# Substitutions in a nanobody against a pyridoxamine 5'-phosphate oxidase domain protein

This site asks a binder to cover methionine, proline and other nonpolar side chains while accommodating the backbone groups and charges around them. The target is a pyridoxamine 5'-phosphate oxidase N-terminal domain-containing protein from Eubacteriales, and the binders were a ranked series of nanobody (VHH) variants. All structures and binding effects here were computed, not measured in a laboratory.

Target sequence: MENVNVVAKYLQDSKVWYLATNGEAGPDVRPMGIAIPYNGKLYFILAKPMNLHKQLQIDGKVAISAYYDEKILRLYGAAVLDDTDETKDAFISMSEQIEQMFPKEVIAPYYLKDTKASIGSMGGESESYEF

Starting nanobody: QVQLVETGGGLVQPGGSLRLSCTASGFTVSDNKMNWVRQAPGKGLEWLSGIMPGDGYTYYADSVKGRFTISRDNAKNTLYLQMNSLQPDDTAVYFCAKDIDPDGFFIPYPEYYIWGQGTQVTVSS

Folding the sequences together gives this model.
């Protein structure tokens, strides 16, 4: 099983997860609602007018935190823009909600690389994932 | 206390126009991502349009692009939806919505928005 699919499933099940970035004024963080496993990579989507897009173009290093099903996900990685029509069309076709909420002209898909993640309970047992 | 109140709905003939208003209290409209969303009878929610905080970049769903225009009046703290060339398929309850995060992140879950009560638009001959 691909490590991407395991982490993507956890993020999807959590519904909302938190993405931390390096902003010009220091650390910044916000909730995120979409995680997509595609072509062996873990994607998330944002809109080009967002400050998040500008931040990631300057510094792609990110961290993710989520809490779901009495487990904690922690992830570190680098976000990379994939501004291709092929990827945008694929994501729009996968979800009516994405199609409605993310006009193709403003959509900015990002995938994670150099990713290290862990999912585990407070009891000290965790599984690690790299991709 | 954050509140959104929609007005301006009603009955209109096909091809007609309506302008919806959404008056906000408890927050500044221009500092927040604001949205128009509709729900047709027996259907789910459909996001129509959004306006970003600050410079007010606007965007639209393909189903309404070219017919609907989102705008705001900062002096009145009010969001607008101008709807032209209305057709029976536009019949719905129309809601304005504020993203809970002021910058907006297109979270596809209703609980991450603050909603008005909605205003009914009916397009019928």
């Amino acid at each position: 099983m691909e490590n991407v699919n395991v982490v993507a499933k956890y993020l999807q099940d959590s519904k909302v997860w938190y993405l931390a970035t390096n902003g010009e004024a220091g650390p910044d963080v916000r909730p995120m609602g979409i995680a997509i496993p595609y072509n062996g990579k873990l994607y998330f989507i944002l809109a080009k007018p967002m400050n998040l897009h500008k931040q990631l173009q300057i510094d792609g290093k990110v961290a993710i935190s989520a809490y779901y099903d009495e487990k904690i996900l922690r992830l570190y990685g680098a976000a990379v823009l994939d501004d291709t029509d092929e990827t945008k069309d694929a994501f729009i076709s996968m979800s009516e909600q994405i199609e409605q909420m993310f006009p193709k002209e403003v959509i900015a898909p990002y995938y994670l690389k150099d990713t290290k993640a862990s999912i585990g309970s407070m009891g000290g047992e965790s599984e690690s994932y790299e991709f | 206390q954050v509140q959104l109140v929609e007005t301006g709905g009603g009955l209109v003939q096909p091809g007609g126009s309506l302008r919806l208003s959404c008056t906000a209290s408890g927050f500044t409209v221009s500092d927040n991502k604001m949205n128009w969303v509709r729900q047709a009878p027996g259907k789910g929610l459909e996001w129509l349009s959004g306006i970003m905080p600050g410079d007010g970049y606007t965007y639209y769903a393909d189903s309404v692009k070219g017919r609907f225009t989102i705008s705001r009046d900062n002096a009145k703290n009010t969001l607008y939806l101008q709807m032209n060339s209305l057709q029976p398929d536009d019949t719905a309850v129309y809601f304005c919505a504020k993203d809970i995060d002021p910058d907006g992140f297109f979270i596809p879950y209703p609980e991450y928005y603050i909603w008005g009560q909605g205003t009914q638009v009916t397009v019928s001959s």

Numbering is sequential along each chain, with no antibody scheme. In the starting model, CDR2 lay against target P49, M50, P103 and V106, while CDR3 spread across a surface including target V16, P31, G33 and F102. From the framework, W47 touched target M101 and K65 formed a salt bridge with target E105. Each trial was built on the current lead, the best design up to that point.

## Trial 1: P108S

P108S in CDR3 was predicted to be tolerated, leaving the current lead in place. Proline had rested against target G33, I34 and Q97. Serine kept only the glutamine contact but added a hydrogen bond to it, which may have offset the lost packing.

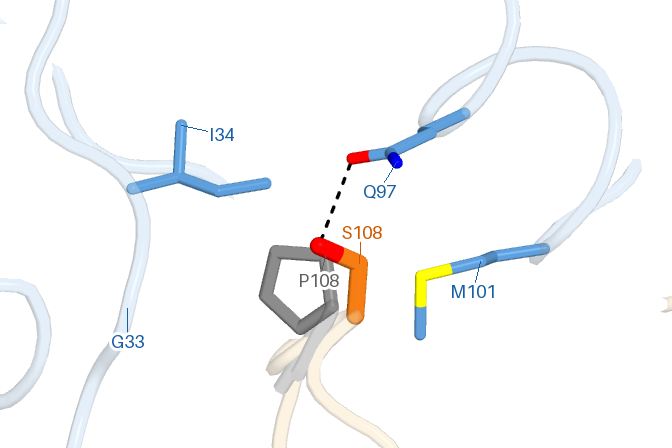
P108S beside target G33, I34, Q97 and M101, with the old side chain gray, the new one orange and target residues blue. The close-ups each come from a single predicted structure, whose polar contacts are dashed; the text goes by what most predictions agree on, which may be fewer bonds.

## Trial 2: G104R and Y109E

Combining G104R and Y109E in CDR3 gave a poorer predicted binder, which was dropped. Glycine had only grazed target M50, whereas arginine reached target P31. Tyrosine had covered target K15 and V16, but glutamate found no stable partner. Binder F106 also left target A47 and F102, so the cost could have come from either substitution or from a shift of the loop.

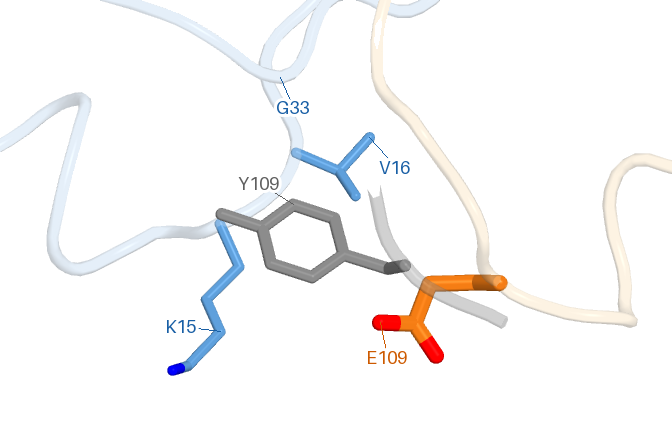
Y109E with target K15, V16 and G33.

## Trial 3: Y57S

Y57S in CDR2 scored about level with the current lead and was not kept. Serine lost the tyrosine's contacts with target P49 and V106. Binder F106 meanwhile traded target A47 for I34 and I98, so either that compensated or the tyrosine had contributed little.

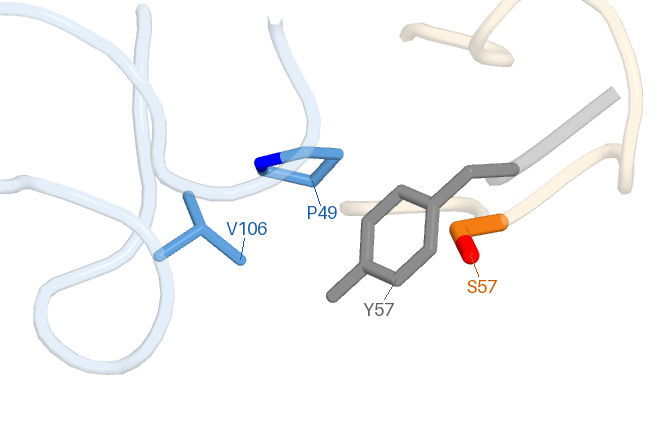
Y57S with target P49 and V106.

## Trial 4: M52F

M52F in CDR2 scored far above the starting design and became the current lead. Phenylalanine retained methionine's contacts with target P49 and M50 and extended to target A47 and F102. A broad, rigid ring probably filled this nonpolar patch better than a flexible chain. Binder D103 also gained contact with target M50 and a hydrogen bond to the backbone of target N51.

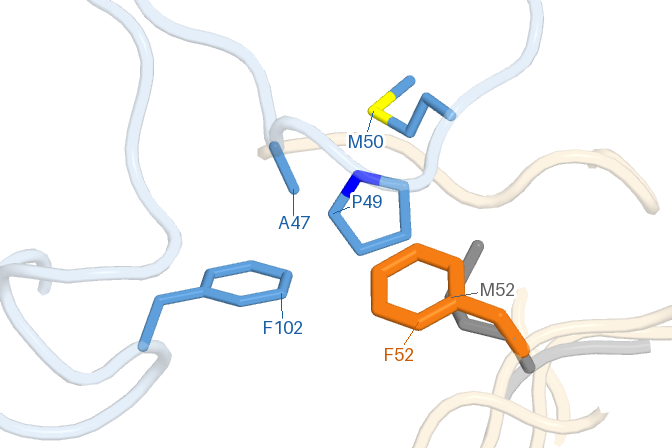
M52F with target A47, P49, M50 and F102.

## Trial 5: F105T

F105T in CDR3 was predicted to be advantageous and joined M52F in the current lead. Phenylalanine had leaned on target P31. Threonine hydrogen-bonded to that residue's backbone and fitted against target R30, M32 and M50, suggesting that a small polar residue suited this strand better than a ring.

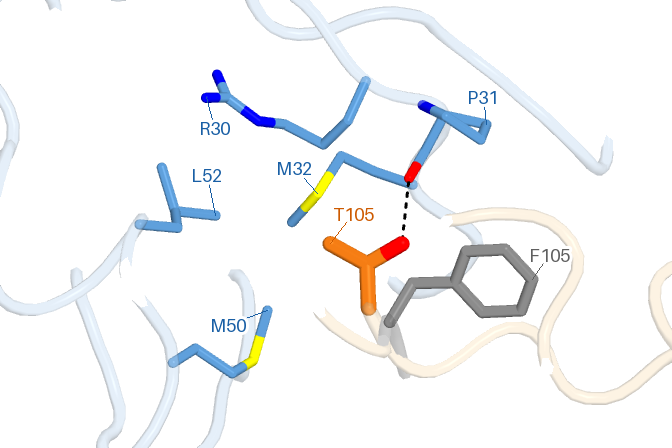
F105T with target R30, P31, M32, M50 and L52.

## Trial 6: P108H

P108H was predicted to be severely damaging and was discarded. Proline had contacted target G33 and I34, and histidine kept only G33. Binder W47 also lost a backbone hydrogen bond to target Q100. Since serine had been tolerated earlier, histidine's bulk was a likelier cause than the loss of proline's rigidity.

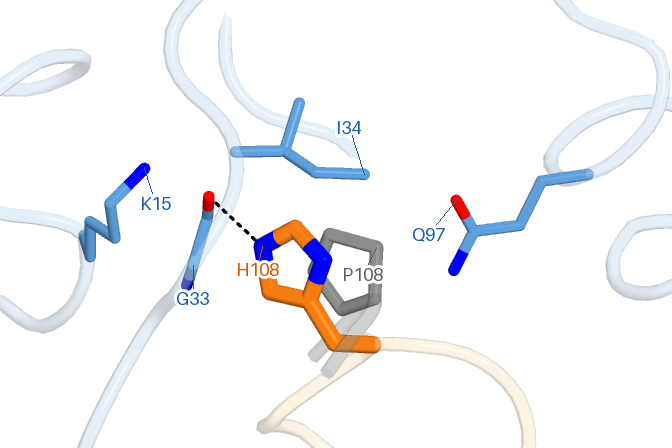
P108H with target K15, G33, I34 and Q97.

## Trial 7: G104I

G104I scored below the current lead and was not retained. Both residues merely brushed target M50, but binder F52 and D103 lost their packing against it. A branched side chain may have disfavored a loop shape that glycine allowed.

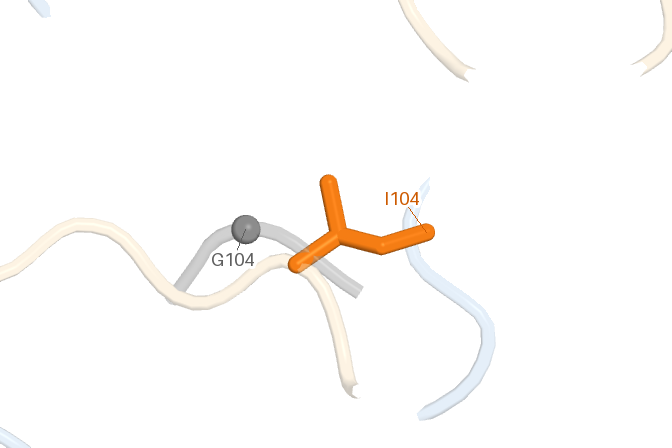
G104I, with no target residue close enough to be drawn.

## Trial 8: F52L and D101Y

F52L in CDR2 with D101Y in CDR3 made a much poorer predicted binder, and neither was kept. Leucine held target P49 and M50 but lost A47, while tyrosine touched target P31 as aspartate had. Binder D103 lost its hydrogen bond to target N51. Leucine's shorter reach was a plausible cause, though the two substitutions were not separated.

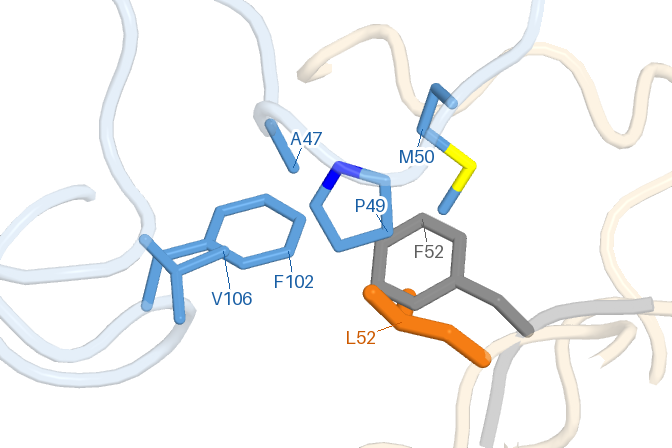
F52L with target A47, P49, M50, F102 and V106.

## Trial 9: F52V and T105F

F52V with the reversion T105F scored far below the current lead, which stayed unchanged. Valine only skimmed target P49, giving up A47 and M50. Phenylalanine at binder position 105 touched target P31 but lacked threonine's hydrogen bond and wider packing. Both losses probably mattered, given the earlier single substitutions at these positions.

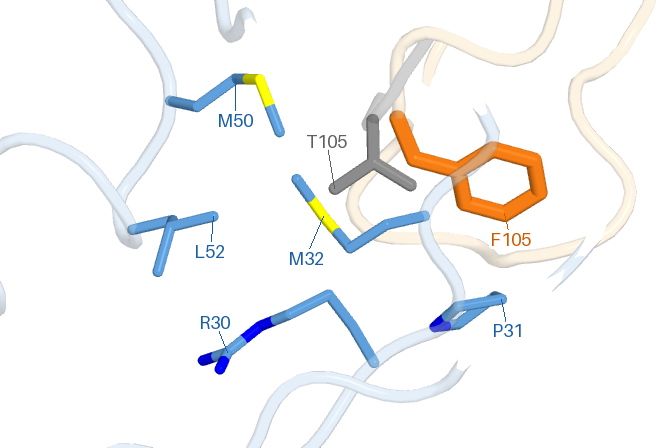
T105F with target R30, P31, M32, M50 and L52.

## Trial 10: D103Q

D103Q in CDR3 was predicted to be tolerated but was not adopted. Aspartate had contacted target M50 and N51 and hydrogen-bonded to the backbone of target N51 and L52, whereas glutamine made only glancing contact. New framework contacts with target E99 and Q100 may have compensated, but the contacts did not clearly explain the unchanged result.

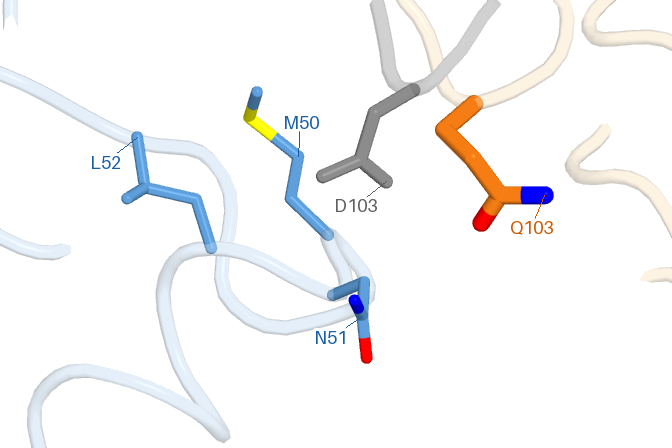
D103Q with target M50, N51 and L52.

## Trial 11: D101S

D101S gave a poorer predicted binder and was set aside. Serine touched target P31 just as aspartate had, so the effect was probably indirect. Nearby, binder D103 left target M50 and N51, forming a salt bridge with target R30 but also approaching the like charge of target D28.

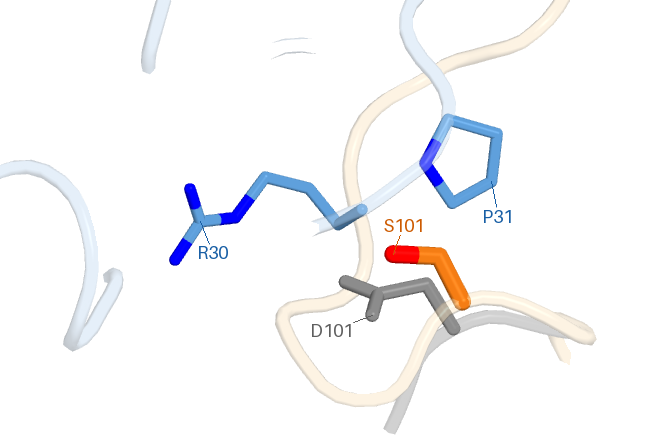
D101S with target R30 and P31.

## Trial 12: Y59M

Y59M in CDR2 scored on a par with the current lead and did not replace it. Tyrosine had contacted target M101 and P103, and methionine retained P103, which was perhaps enough nonpolar cover. The salt bridge from binder K65 to target E105 disappeared without an evident net cost.

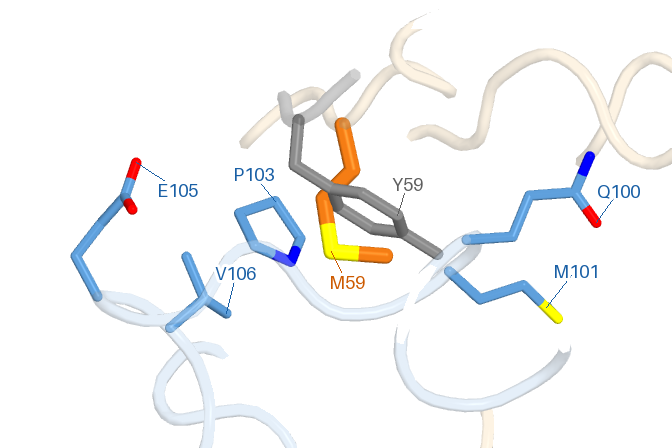
Y59M with target Q100, M101, P103, E105 and V106.

## Trial 13: D101N

D101N was predicted to be neutral and was not carried forward. Asparagine only grazed target R30 and P31, loosening aspartate's contact with the latter. Unlike serine, it closely matches aspartate in shape, so shape may have mattered more here than charge.

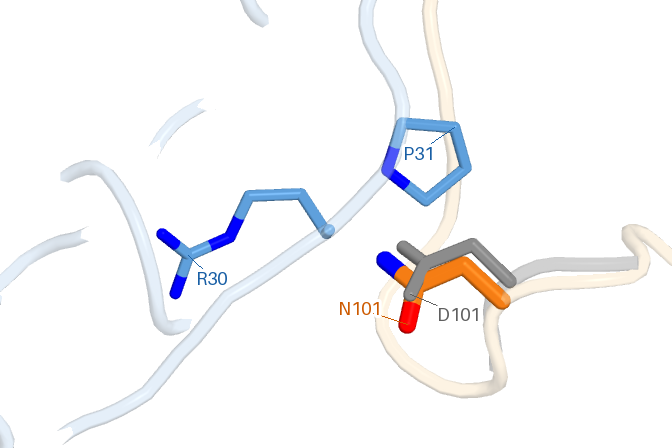
D101N with target R30 and P31.

## Trial 14: I107L

I107L in CDR3 was predicted to be tolerated, and the current lead stood. Leucine added target V16 and M32 to isoleucine's contact with P31. However, binder D101 lost target P31 and binder T105 lost target M32, suggesting that packing was redistributed with no net gain.

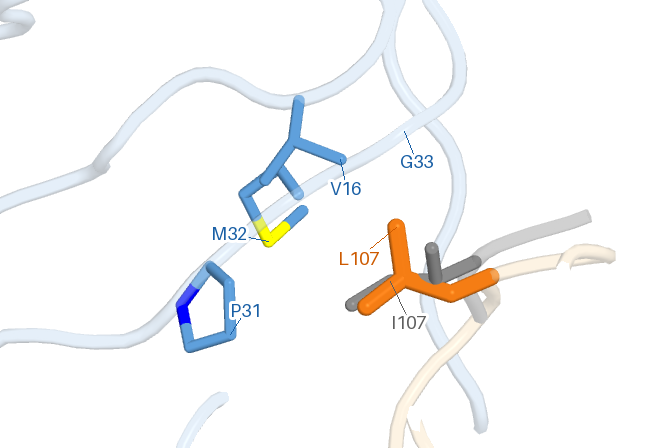
I107L with target V16, P31, M32 and G33.

## Trial 15: F106Q and Y109G

F106Q and Y109G together in CDR3 produced a better predicted binder, which became the current lead. Phenylalanine had contacted target I34, Q97, M101 and F102. Glutamine kept target F102, reached M32, L46 and M50, and formed a backbone-to-backbone hydrogen bond with target G33. Glycine gave up the tyrosine's contacts with target K15 and V16 and only brushed target Q97. Its flexibility may have helped the loop settle differently, but neither substitution was tested alone.

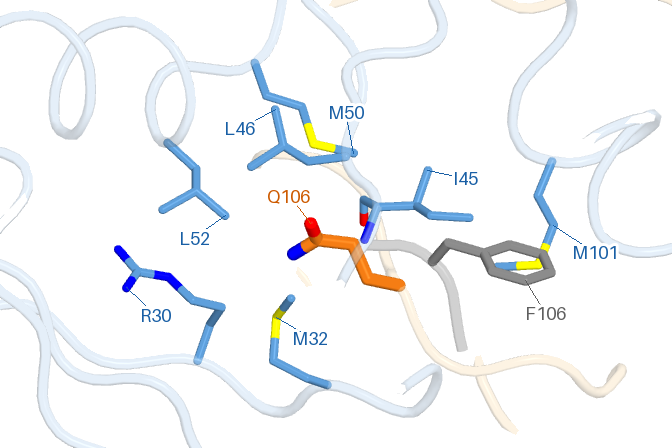
F106Q with target R30, M32, I45, L46, M50, L52 and M101.

## The design with M52F, F105T, F106Q and Y109G

The best design overall carried these four substitutions and was a far better predicted binder than the start.

Final sequence: QVQLVETGGGLVQPGGSLRLSCTASGFTVSDNKMNWVRQAPGKGLEWLSGIFPGDGYTYYADSVKGRFTISRDNAKNTLYLQMNSLQPDDTAVYFCAKDIDPDGTQIPGPEYYIWGQGTQVTVSS

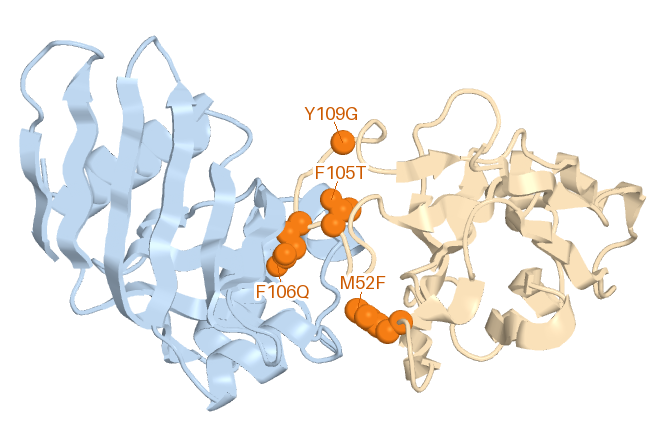
The final complex, with the target pale blue, the binder pale orange and side chains that differ from the start as orange spheres.

## What this target wants from a binder

The predictions most clearly favored phenylalanine at binder position 52, against target A47, P49 and M50. Methionine scored far below it, as did leucine and valine, although those two came with second substitutions.

In CDR3, the predictions favored a close fit along target P31 to I34, carried in the final model by binder Q106, I107 and P108. Glutamine at 106 was supported only together with glycine at 109. Position 107 accepted isoleucine or leucine, and 108 a compact proline or serine. Threonine was preferred to phenylalanine at 105, although its contacts did not persist in the final model.

Binder W47, Y57, Y59, K65 and D103 completed the modelled interface, and positions 57, 59 and 103 each tolerated the one replacement tried. The predictions favored keeping glycine at 104 and aspartate or asparagine at 101, and avoiding histidine at 108, isoleucine at 104 and serine at 101.